Client: The target is large ribosomal subunit protein uL23 from unclassified Candidatus Melainabacteria: MAKNISDIIIKPLITEKSTALSQFNKYTFEVAKDASKSAIKNAFEVIFPDRKIKGIQTIKIKGHRRRTKAGYKLPIDSKKAVLTIEGPRIEYFPEVS

The starting nanobody, numbered sequentially, is: QVQLQESGGGLVQPGGSLRLSCAASGDFSSINVVGWYRQAPGHQRELVAVKVSDGFITYTESVKGRFTISRDNARKMVYLQMNSLKPEDTAVYYCNANTYSLYGDKPNTKPYWGQGTQVTVSS

Structure prediction before any mutation:
């Protein structure tokens, strides 16, 4: 059963800490809780094909309130990934469309 | 199998605007990531913008607030709206598209690139 890239890399996380880390080419994303580091790395290599990913750190986040998706309201654990990416700085503040 | 063709480049004065278009032929629905890259003479190709389907959009810092990537699935088009153009934006701009699927832990990916369109910003 195949997963799409959006099933693995969910969204950039934009906080004071993640913004500060971006000055050092470290970028923070929410990722699927069951995604391996290798799956996360490969997905980012597709997103950024001309960039070398020097490292990935994953951090489990204890669940609390669910956001506004389908009708599931239970707390859900999540995972974030901090990627170190070579090259010019990336702006990832999202445009909602 | 996808083929990409860019258009909309040209010569423009600083402060001007251009809209790049990328027409896709073939199986556009299989494309999970679209992007625009640029390459100036003597430089490496660099990221301009990436849009993940049903996901996030990101830009290189130097184009923040000036460029907008968008995708029209019905027309099989990817666009780059470029505003407030500067001489340093002068480059050949390439449309990029990628398929992605993860089968177990084994990814299956295929990149596609256009031929490029020249953008020149000079007085």
């Amino acid at each position: 059963m195949a997963k799409n890239i959006s099933d693995i890399i969910i969204k950039p996380l934009i906080t004071e800490k993640s913004t500060a880390l971006s000055q050092f080419n470290k970028y923070t994303f929410e990722v699927a809780k069951d995604a391996s580091k290798s799956a996360i790395k490969n997905a980012f290599e597709v997103i950024f094909p001309d960039r070398k990913i020097k490292g990935i750190q994953t951090i489990k986040i204890k669940g609390h309130r669910r956001r506004t998706k389908a009708g599931y309201k239970l707390p859900i654990d999540s995972k974030k990934a901090v990627l170190t990416i070579e090259g010019p700085r990336i702006e990832y503040f999202p445009e909602v469309s | 199998q996808v083929q990409l063709q860019e258009s909309g480049g040209g010569l423009v004065q600083p402060g001007g605007s251009l809209r790049l278009s990328c027409a896709a032929s073939g199986d556009f629905s299989s494309i999970n990531v679209v992007g625009w890259y640029r390459q100036a003479p003597g430089h490496q190709r660099e990221l301009v913008a990436v849009k993940v389907s049903d996901g996030f959009i990101t830009y290189t810092e130097s184009v923040k607030g000036r460029f907008t990537i968008s995708r029209d699935n019905a027309r099989k088009m990817v666009y780059l709206q470029m505003n407030s153009l500067k001489p340093e934006d002068t480059a050949v701009y390439y449309c990029n598209a990628n398929t992605y699927s993860l089968y177990g832990d084994k990814p299956n990916t295929k990149p596609y690139w256009g031929q490029g369109t020249q953008v020149t910003v000079s007085s």

Consultant: All structures and binding effects here are model predictions, not experimental findings.

Client: How's binding affected by F56M, S101L and L102I?

Consultant: Negatively, by prediction, so the starting design remains the baseline. There, CDR2's Phe56 lies against target Ile9, Pro12, Phe29 and Ile47. In CDR3, Ser101 grazes target Ala2 and Lys3, and Leu102 meets target Ile8. The candidate cannot be placed reliably, leaving the cause unclear.

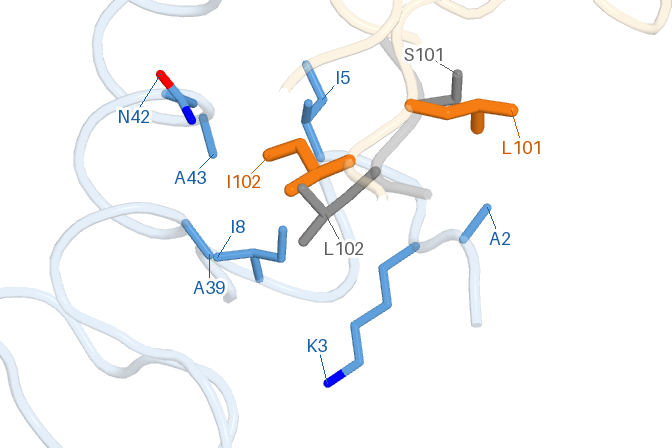
L102I and S101L near target Ala2, Lys3 and Ile8, with old side chains gray, new ones orange and target residues blue. Dashes in these pictures mark polar contacts in a single prediction; a bond that most other predictions lack is treated as absent in the text.

Client: Should V52I, S53E and G55R be considered a gain-of-binding combination?

Consultant: No, predicted binding is neutral, and the baseline stays. In CDR2, Ile52 keeps valine's contact with target Ile47, while Glu53 and Arg55 gain hydrogen bonds to target Ser6. Losing Phe56's contact with Ile47 and Thr58's bond to target Glu91 may offset that.

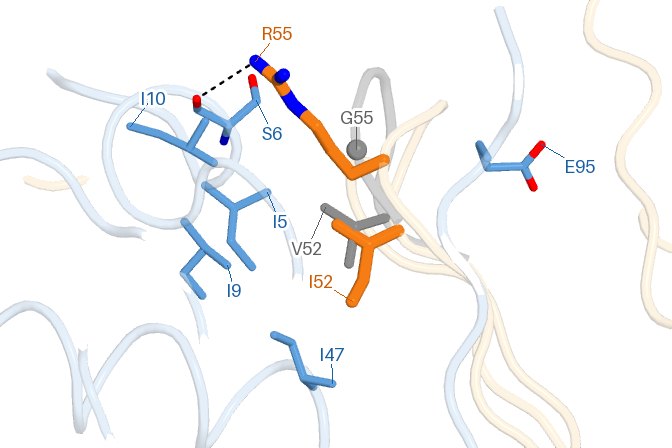
G55R and V52I near target Ser6, Ile47 and Glu95.

Client: What's the effect of F56G, T58G and Y103D on binding?

Consultant: Neutral, as modelled, so nothing is kept. The glycines give up nonpolar contacts, including Thr58's with target Phe48 and Ile90, and Asp103 loses tyrosine's with target Met1 and Ala2. New CDR2 backbone bonds to target Tyr92 and Glu95 may compensate.

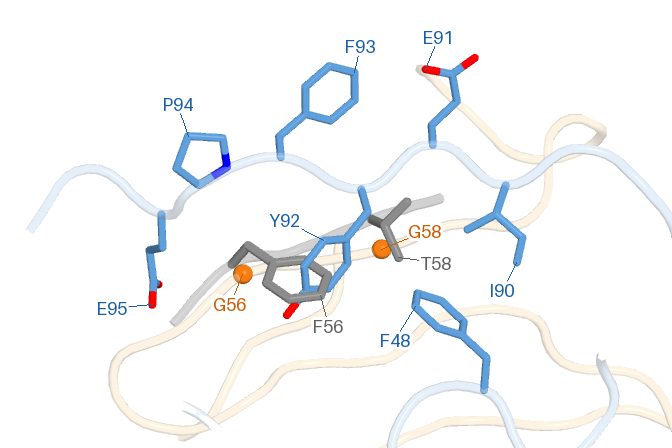
F56G and T58G near target Phe48, Ile90 and Tyr92.

Client: How's binding affected by T58I, S101R and L102I?

Consultant: Positively, the predictions say, and this becomes the baseline. Ile58 loses threonine's hydrogen bond but stays against target Phe48 and Ile90, which suit a nonpolar neighbor. Arg101 reaches further than serine, hydrogen-bonding to target Asn4. Ile102 keeps the backbone bond to target Lys3 and adds contact with target Ala39. No mutation can be credited alone.

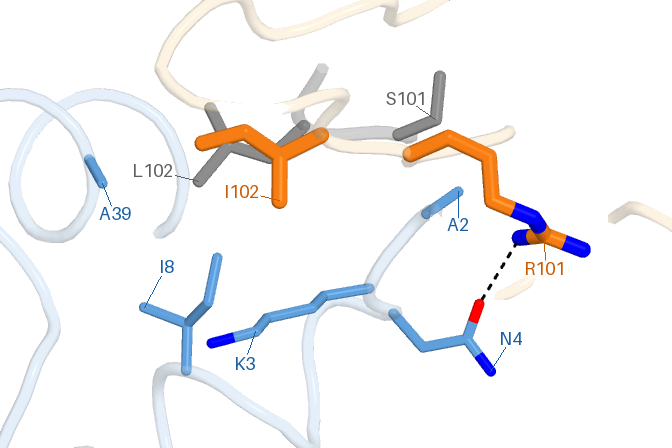
L102I and S101R near target Lys3, Asn4 and Ala39.

Client: Should Y100F with P111F be considered a gain-of-binding variant?

Consultant: Yes, it gains predicted binding and becomes the baseline. Phe100 sheds the hydroxyl but keeps tyrosine's largely nonpolar site among target Ile5, Ile8, Ala43 and Val46. Further along CDR3, Pro111 makes no lasting contact, whereas Phe111 covers target Val46 and Pro49. Burying more hydrophobic surface plausibly helps.

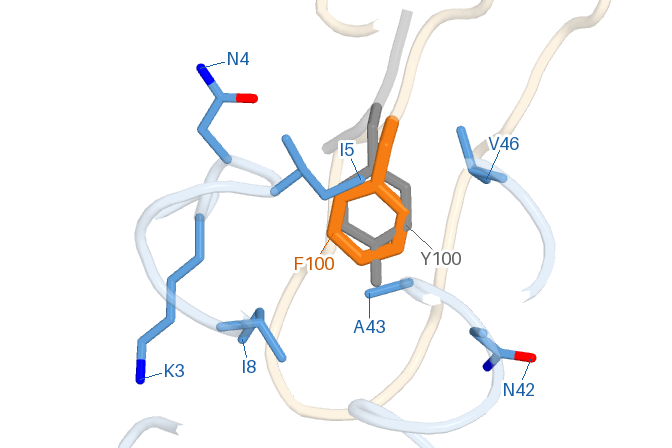
Y100F near target Ile5, Ile8, Ala43 and Val46.

Client: What's the effect of G55R, R101S and T109K?

Consultant: Neutral, by prediction, so the baseline holds. CDR3's Lys109 keeps threonine's contact with target Val46, adding a hydrogen bond to target Asn42 and a salt bridge to target Glu45. However, Arg55 loses glycine's backbone bond to target Glu95 and approaches the like-charged target Lys11, perhaps cancelling the benefit. Ser101, like the arginine, only skims the target.

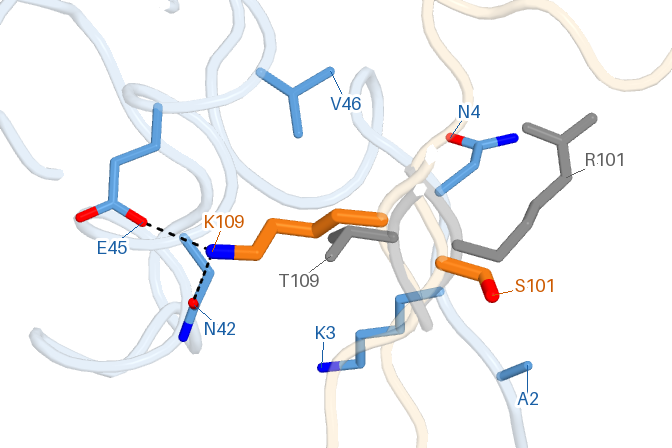
T109K and R101S near target Lys3, Asn42 and Glu45.

Client: How's binding affected by N32D, V33L and I58T?

Consultant: Very negatively, as modelled, and none is kept. In the baseline's CDR1, Asn32 hydrogen-bonds to target Asn4, and Val33 touches target Val46 and Ile47. Added charge, extra bulk or a more polar residue 58 could each interfere, but no dependable pose emerges to distinguish them.

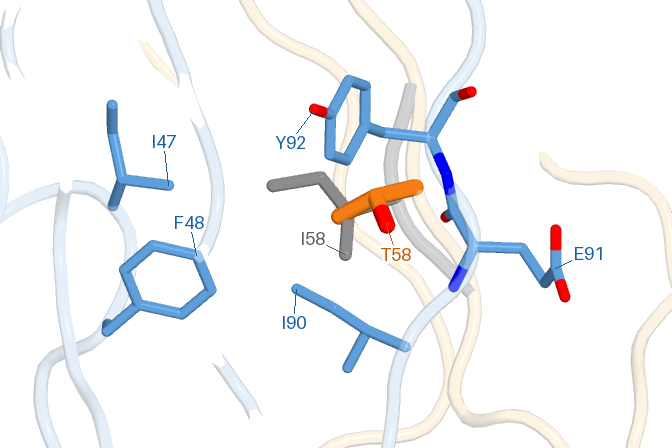
I58T, overlaid on the baseline pose, near target Phe48 and Ile90.

Client: Should F56G, Y59F and N96I be considered a gain-of-binding combination?

Consultant: No, predicted binding falls sharply, and the baseline stands. Gly56 removes the ring lying against target Pro12 and Phe29. Tyr59 normally touches target Phe93, and Asn96 brushes target Pro49. The candidate's placement is uncertain, and F56G appeared in a neutral candidate earlier, so it isn't clearly responsible.

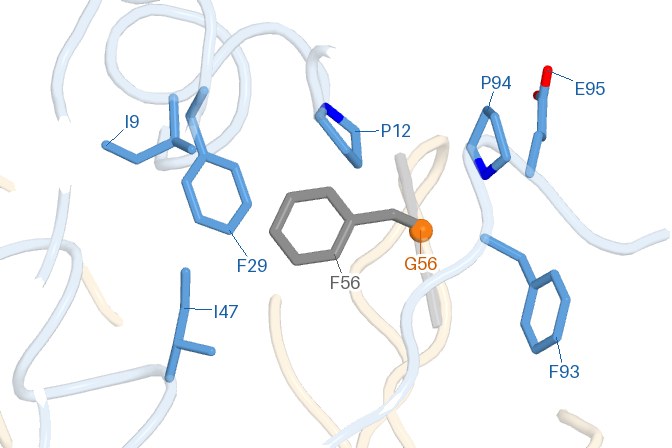
F56G, overlaid on the baseline pose, near target Ile9, Pro12 and Phe29.

Client: What's the effect of G55R and F100L?

Consultant: Neutral, the model says, so neither is adopted. Leu100 loses the ring's reach to target Asn4 and Ile8 but retains Ile5, Asn42, Ala43 and Val46, suggesting that a smaller hydrophobic residue can serve. Arg55 again sits near target Lys11.

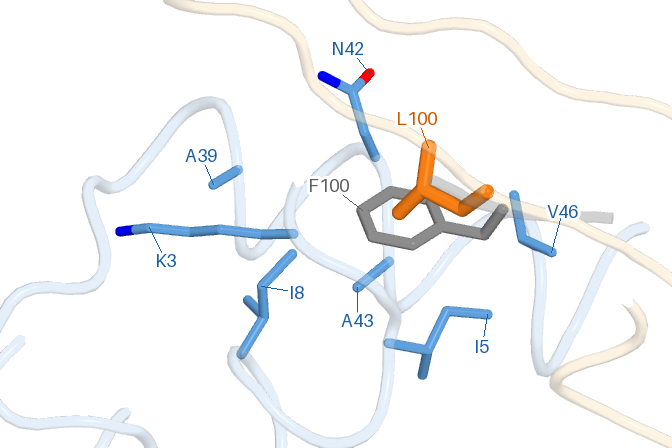
F100L near target Ile5, Ile8 and Val46.

Client: How's binding affected by N32D, V52L and N98D?

Consultant: Very negatively, by prediction, leaving the baseline unchanged. Leu52 enlarges a residue touching target Ile47, and Asp32 puts charge beside target Asn4. Asn98 hydrogen-bonds to target Val46's backbone, and aspartate lacks its donor group. That may matter, though there's no trustworthy pose to check.

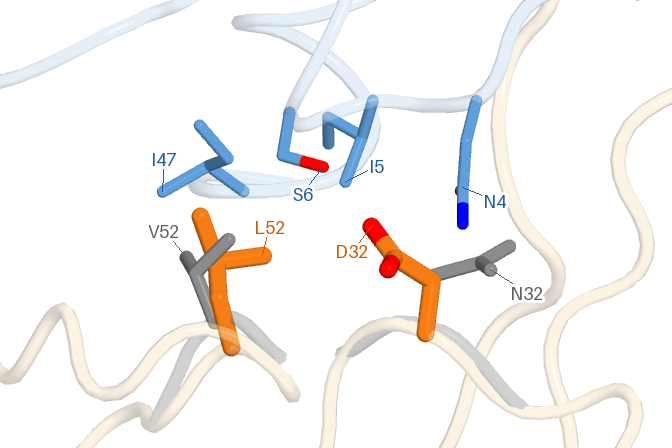
V52L and N32D, overlaid on the baseline pose, near target Asn4 and Ile47.

Client: Should V33A, G55R and R101M be considered a gain-of-binding combination?

Consultant: No, it loses much predicted binding and is dropped. Ala33 no longer reaches target Val46 and Ile47, Met101 settles against target Ala2, and Arg55 contacts target Lys11. Since G55R also occurs in neutral candidates, the lost packing at 33 is a plausible, unproven cause.

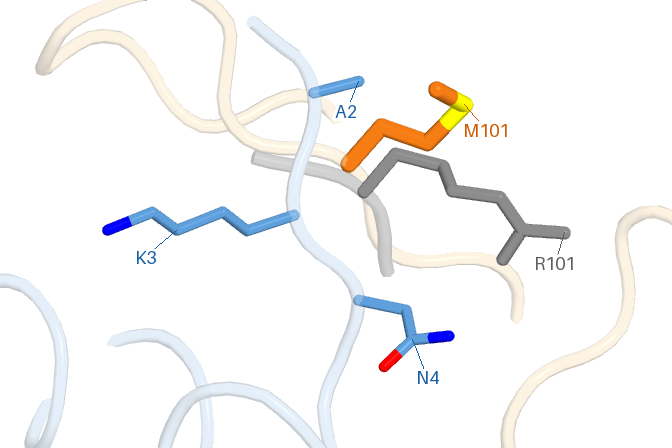
R101M near target Ala2, Lys3 and Asn4.

Client: What's the effect of V33Q, N96R and Y103K?

Consultant: Negative, and strongly so in the model, so the baseline stays. The nanobody docks differently, with Gln33 and Arg96 bonding to the backbone of target Tyr92 and Glu91, and Lys103 losing tyrosine's contact with target Ala2. Long polar side chains may fit poorly on the original nonpolar patch.

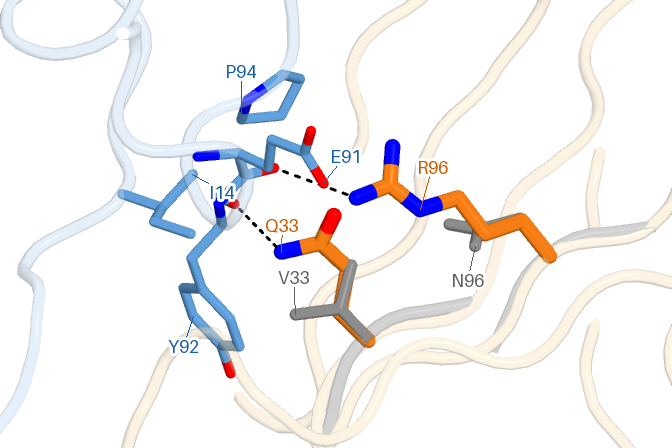
V33Q and N96R near target Glu91 and Tyr92, with the old binder overlaid on the new pose.

Client: How's binding affected by N98K and F100L?

Consultant: Very negatively, as computed, and neither is kept. Lys98 touches target Val46 and Pro49 but loses asparagine's bond to the Val46 backbone. Leu100 covers less than phenylalanine, and Val33 loses its contacts. F100L was tolerated alongside G55R, which points suspicion toward N98K.

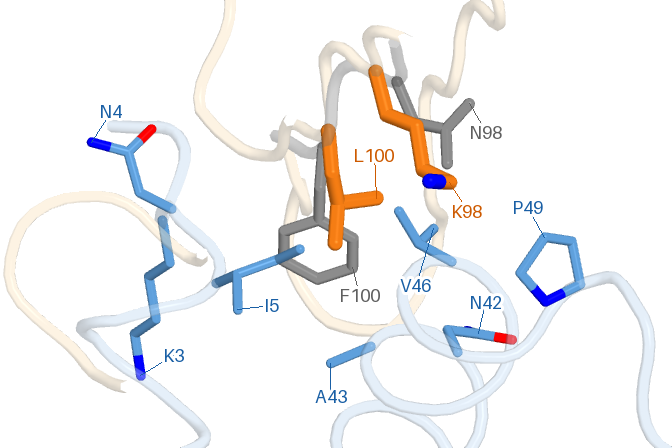
F100L and N98K near target Ile5, Val46 and Pro49.

Client: Should I58T, F100Y and F111P be considered a gain-of-binding combination?

Consultant: No, predicted binding drops steeply, with no reliable pose, so the baseline remains. These reversions restore hydroxyls beside target Phe48 and Ile5 and remove the ring covering target Val46 and Pro49. That suggests the more hydrophobic residues matter collectively.

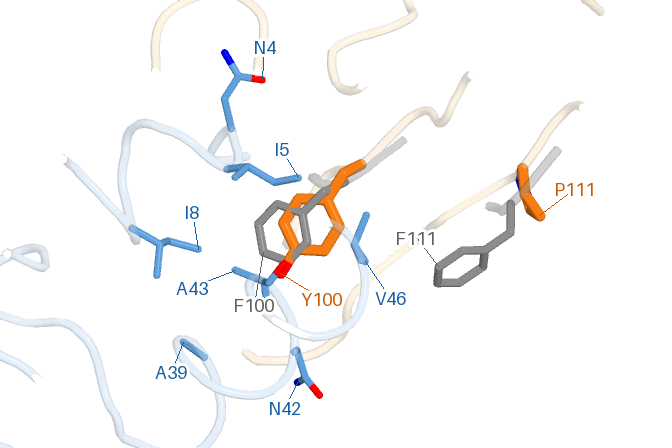
F100Y and F111P with target Ile5, Ile8 and Val46.

Client: What's the effect of G55R, I57A and T109K?

Consultant: Positive, by prediction, making this the baseline. Lys109 again engages target Asn42 and Glu45. Ala57 loses isoleucine's backbone bond to target Phe93, and Arg55 now rests against target Ser6 without the nearby Lys11 charge. G55R and T109K were neutral with R101S, so shrinking residue 57 or retaining Arg101 may make the difference.

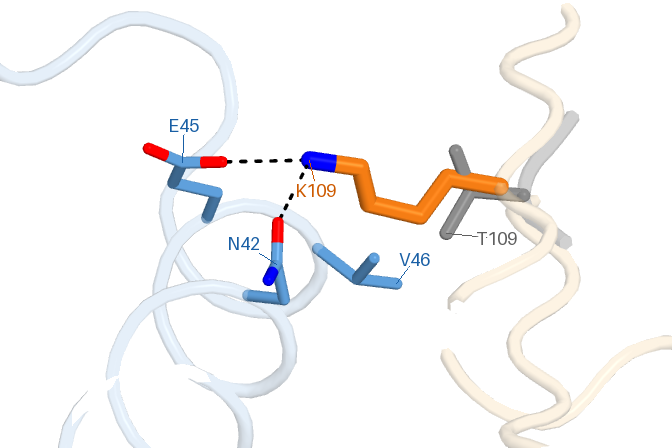
T109K near target Asn42, Glu45 and Val46.

Client: How's binding affected by V50D, R55Y and F100I?

Consultant: Very negatively, the model says, and all are discarded. CDR2's Val50 touches target Ile47, where burying an aspartate would likely be costly. Tyr55 changes the residue beside target Ser6, and Ile100 replaces the ring over target Val46. Without a credible pose, the cause stays open.

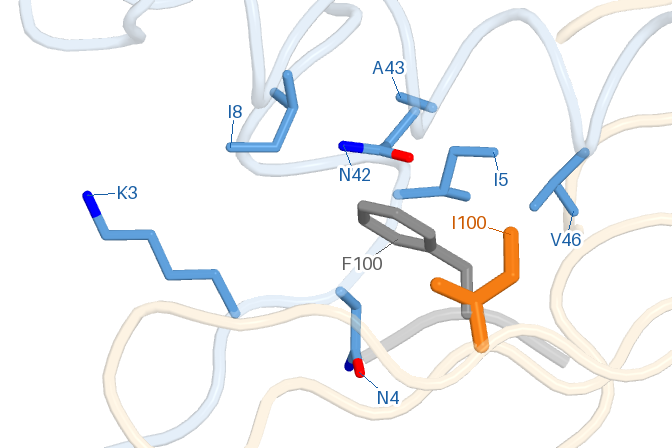
F100I, overlaid on the baseline pose, near target Ile5, Ala43 and Val46.

Client: Should R55G, I58T and F111A be considered a gain-of-binding combination?

Consultant: No, predicted binding is much weaker, and the baseline holds. Gly55 loses target Ser6, Thr58 exchanges target Phe29 for Tyr92, and Ala111 vacates target Glu45, Val46 and Pro49. The hydrogen bonds from Asn98 and Lys109 also vanish, hinting that Phe111 supports its neighbors.

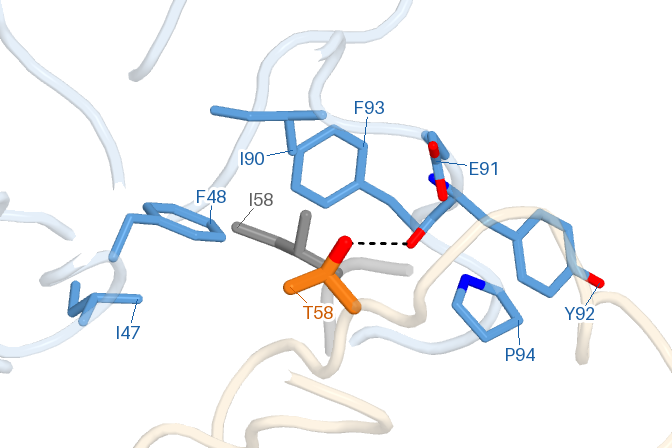
I58T near target Phe48, Ile90 and Tyr92.

Client: What's the effect of R55K, I58A and F100L?

Consultant: Positive, as predicted, and all three are kept. Lys55 retains target Ser6 and regains the backbone bond to target Glu95. Ala58 trades target Phe29 and Phe48 for Tyr92, while Leu100 keeps most of the ring's contacts. Smaller side chains may let CDR2 settle better, though the contacts don't fully explain the gain.

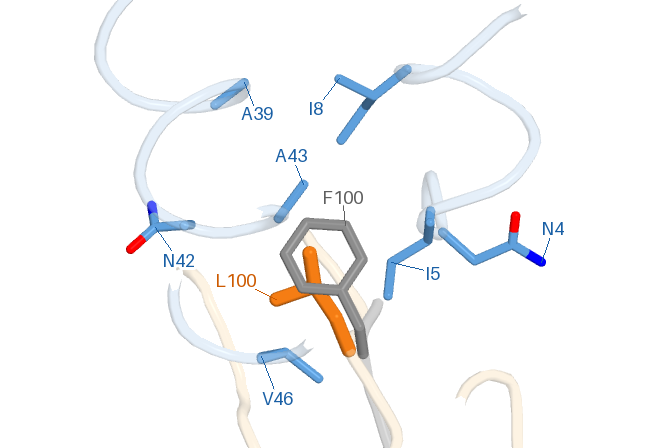
F100L near target Ile5, Asn42, Ala43 and Val46.

Client: Which design is best overall?

Consultant: That last candidate, predicted to bind far better than the start. It carries G55K, I57A, T58A, Y100L, S101R, L102I, T109K and P111F: QVQLQESGGGLVQPGGSLRLSCAASGDFSSINVVGWYRQAPGHQRELVAVKVSDKFAAYTESVKGRFTISRDNARKMVYLQMNSLKPEDTAVYYCNANTLRIYGDKPNKKFYWGQGTQVTVSS

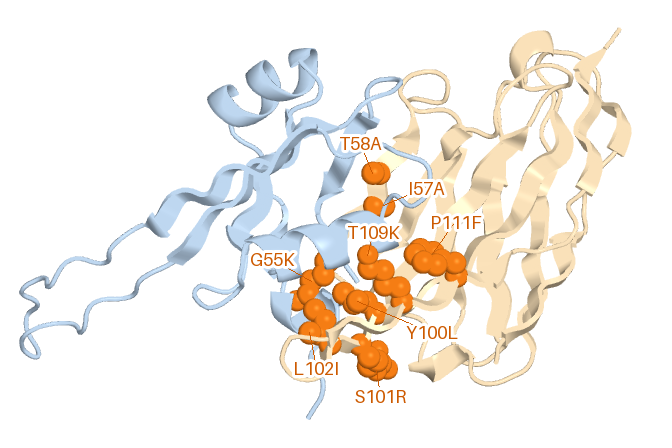
The final complex, with the target pale blue, the binder pale orange and side chains differing from the start as orange spheres.

Client: What does this target want from a binder?

Consultant: The predictions favor nonpolar cover for target Ile5, Val46, Ile47 and Pro49, supplied by the binder's Val33, Val50, Val52, Phe111 and a leucine or phenylalanine at 100. Binder Phe56 adds cover for target Pro12 and Phe29. Binder residues 55, 57 and 59 make backbone bonds along target Glu91 to Glu95, with alanine fitting at 57 and 58.

They also favor matched polar partners: binder Asn98 for the target's Val46 backbone, Lys109 for target Asn42 and Glu45, and framework Arg45 for target Asp50.

They argue against replacing binder Val33, putting charge at 32, 50 or 98, shrinking Phe111 or restoring Thr58. Each of those mutations comes bundled with others, so these cautions are inferences.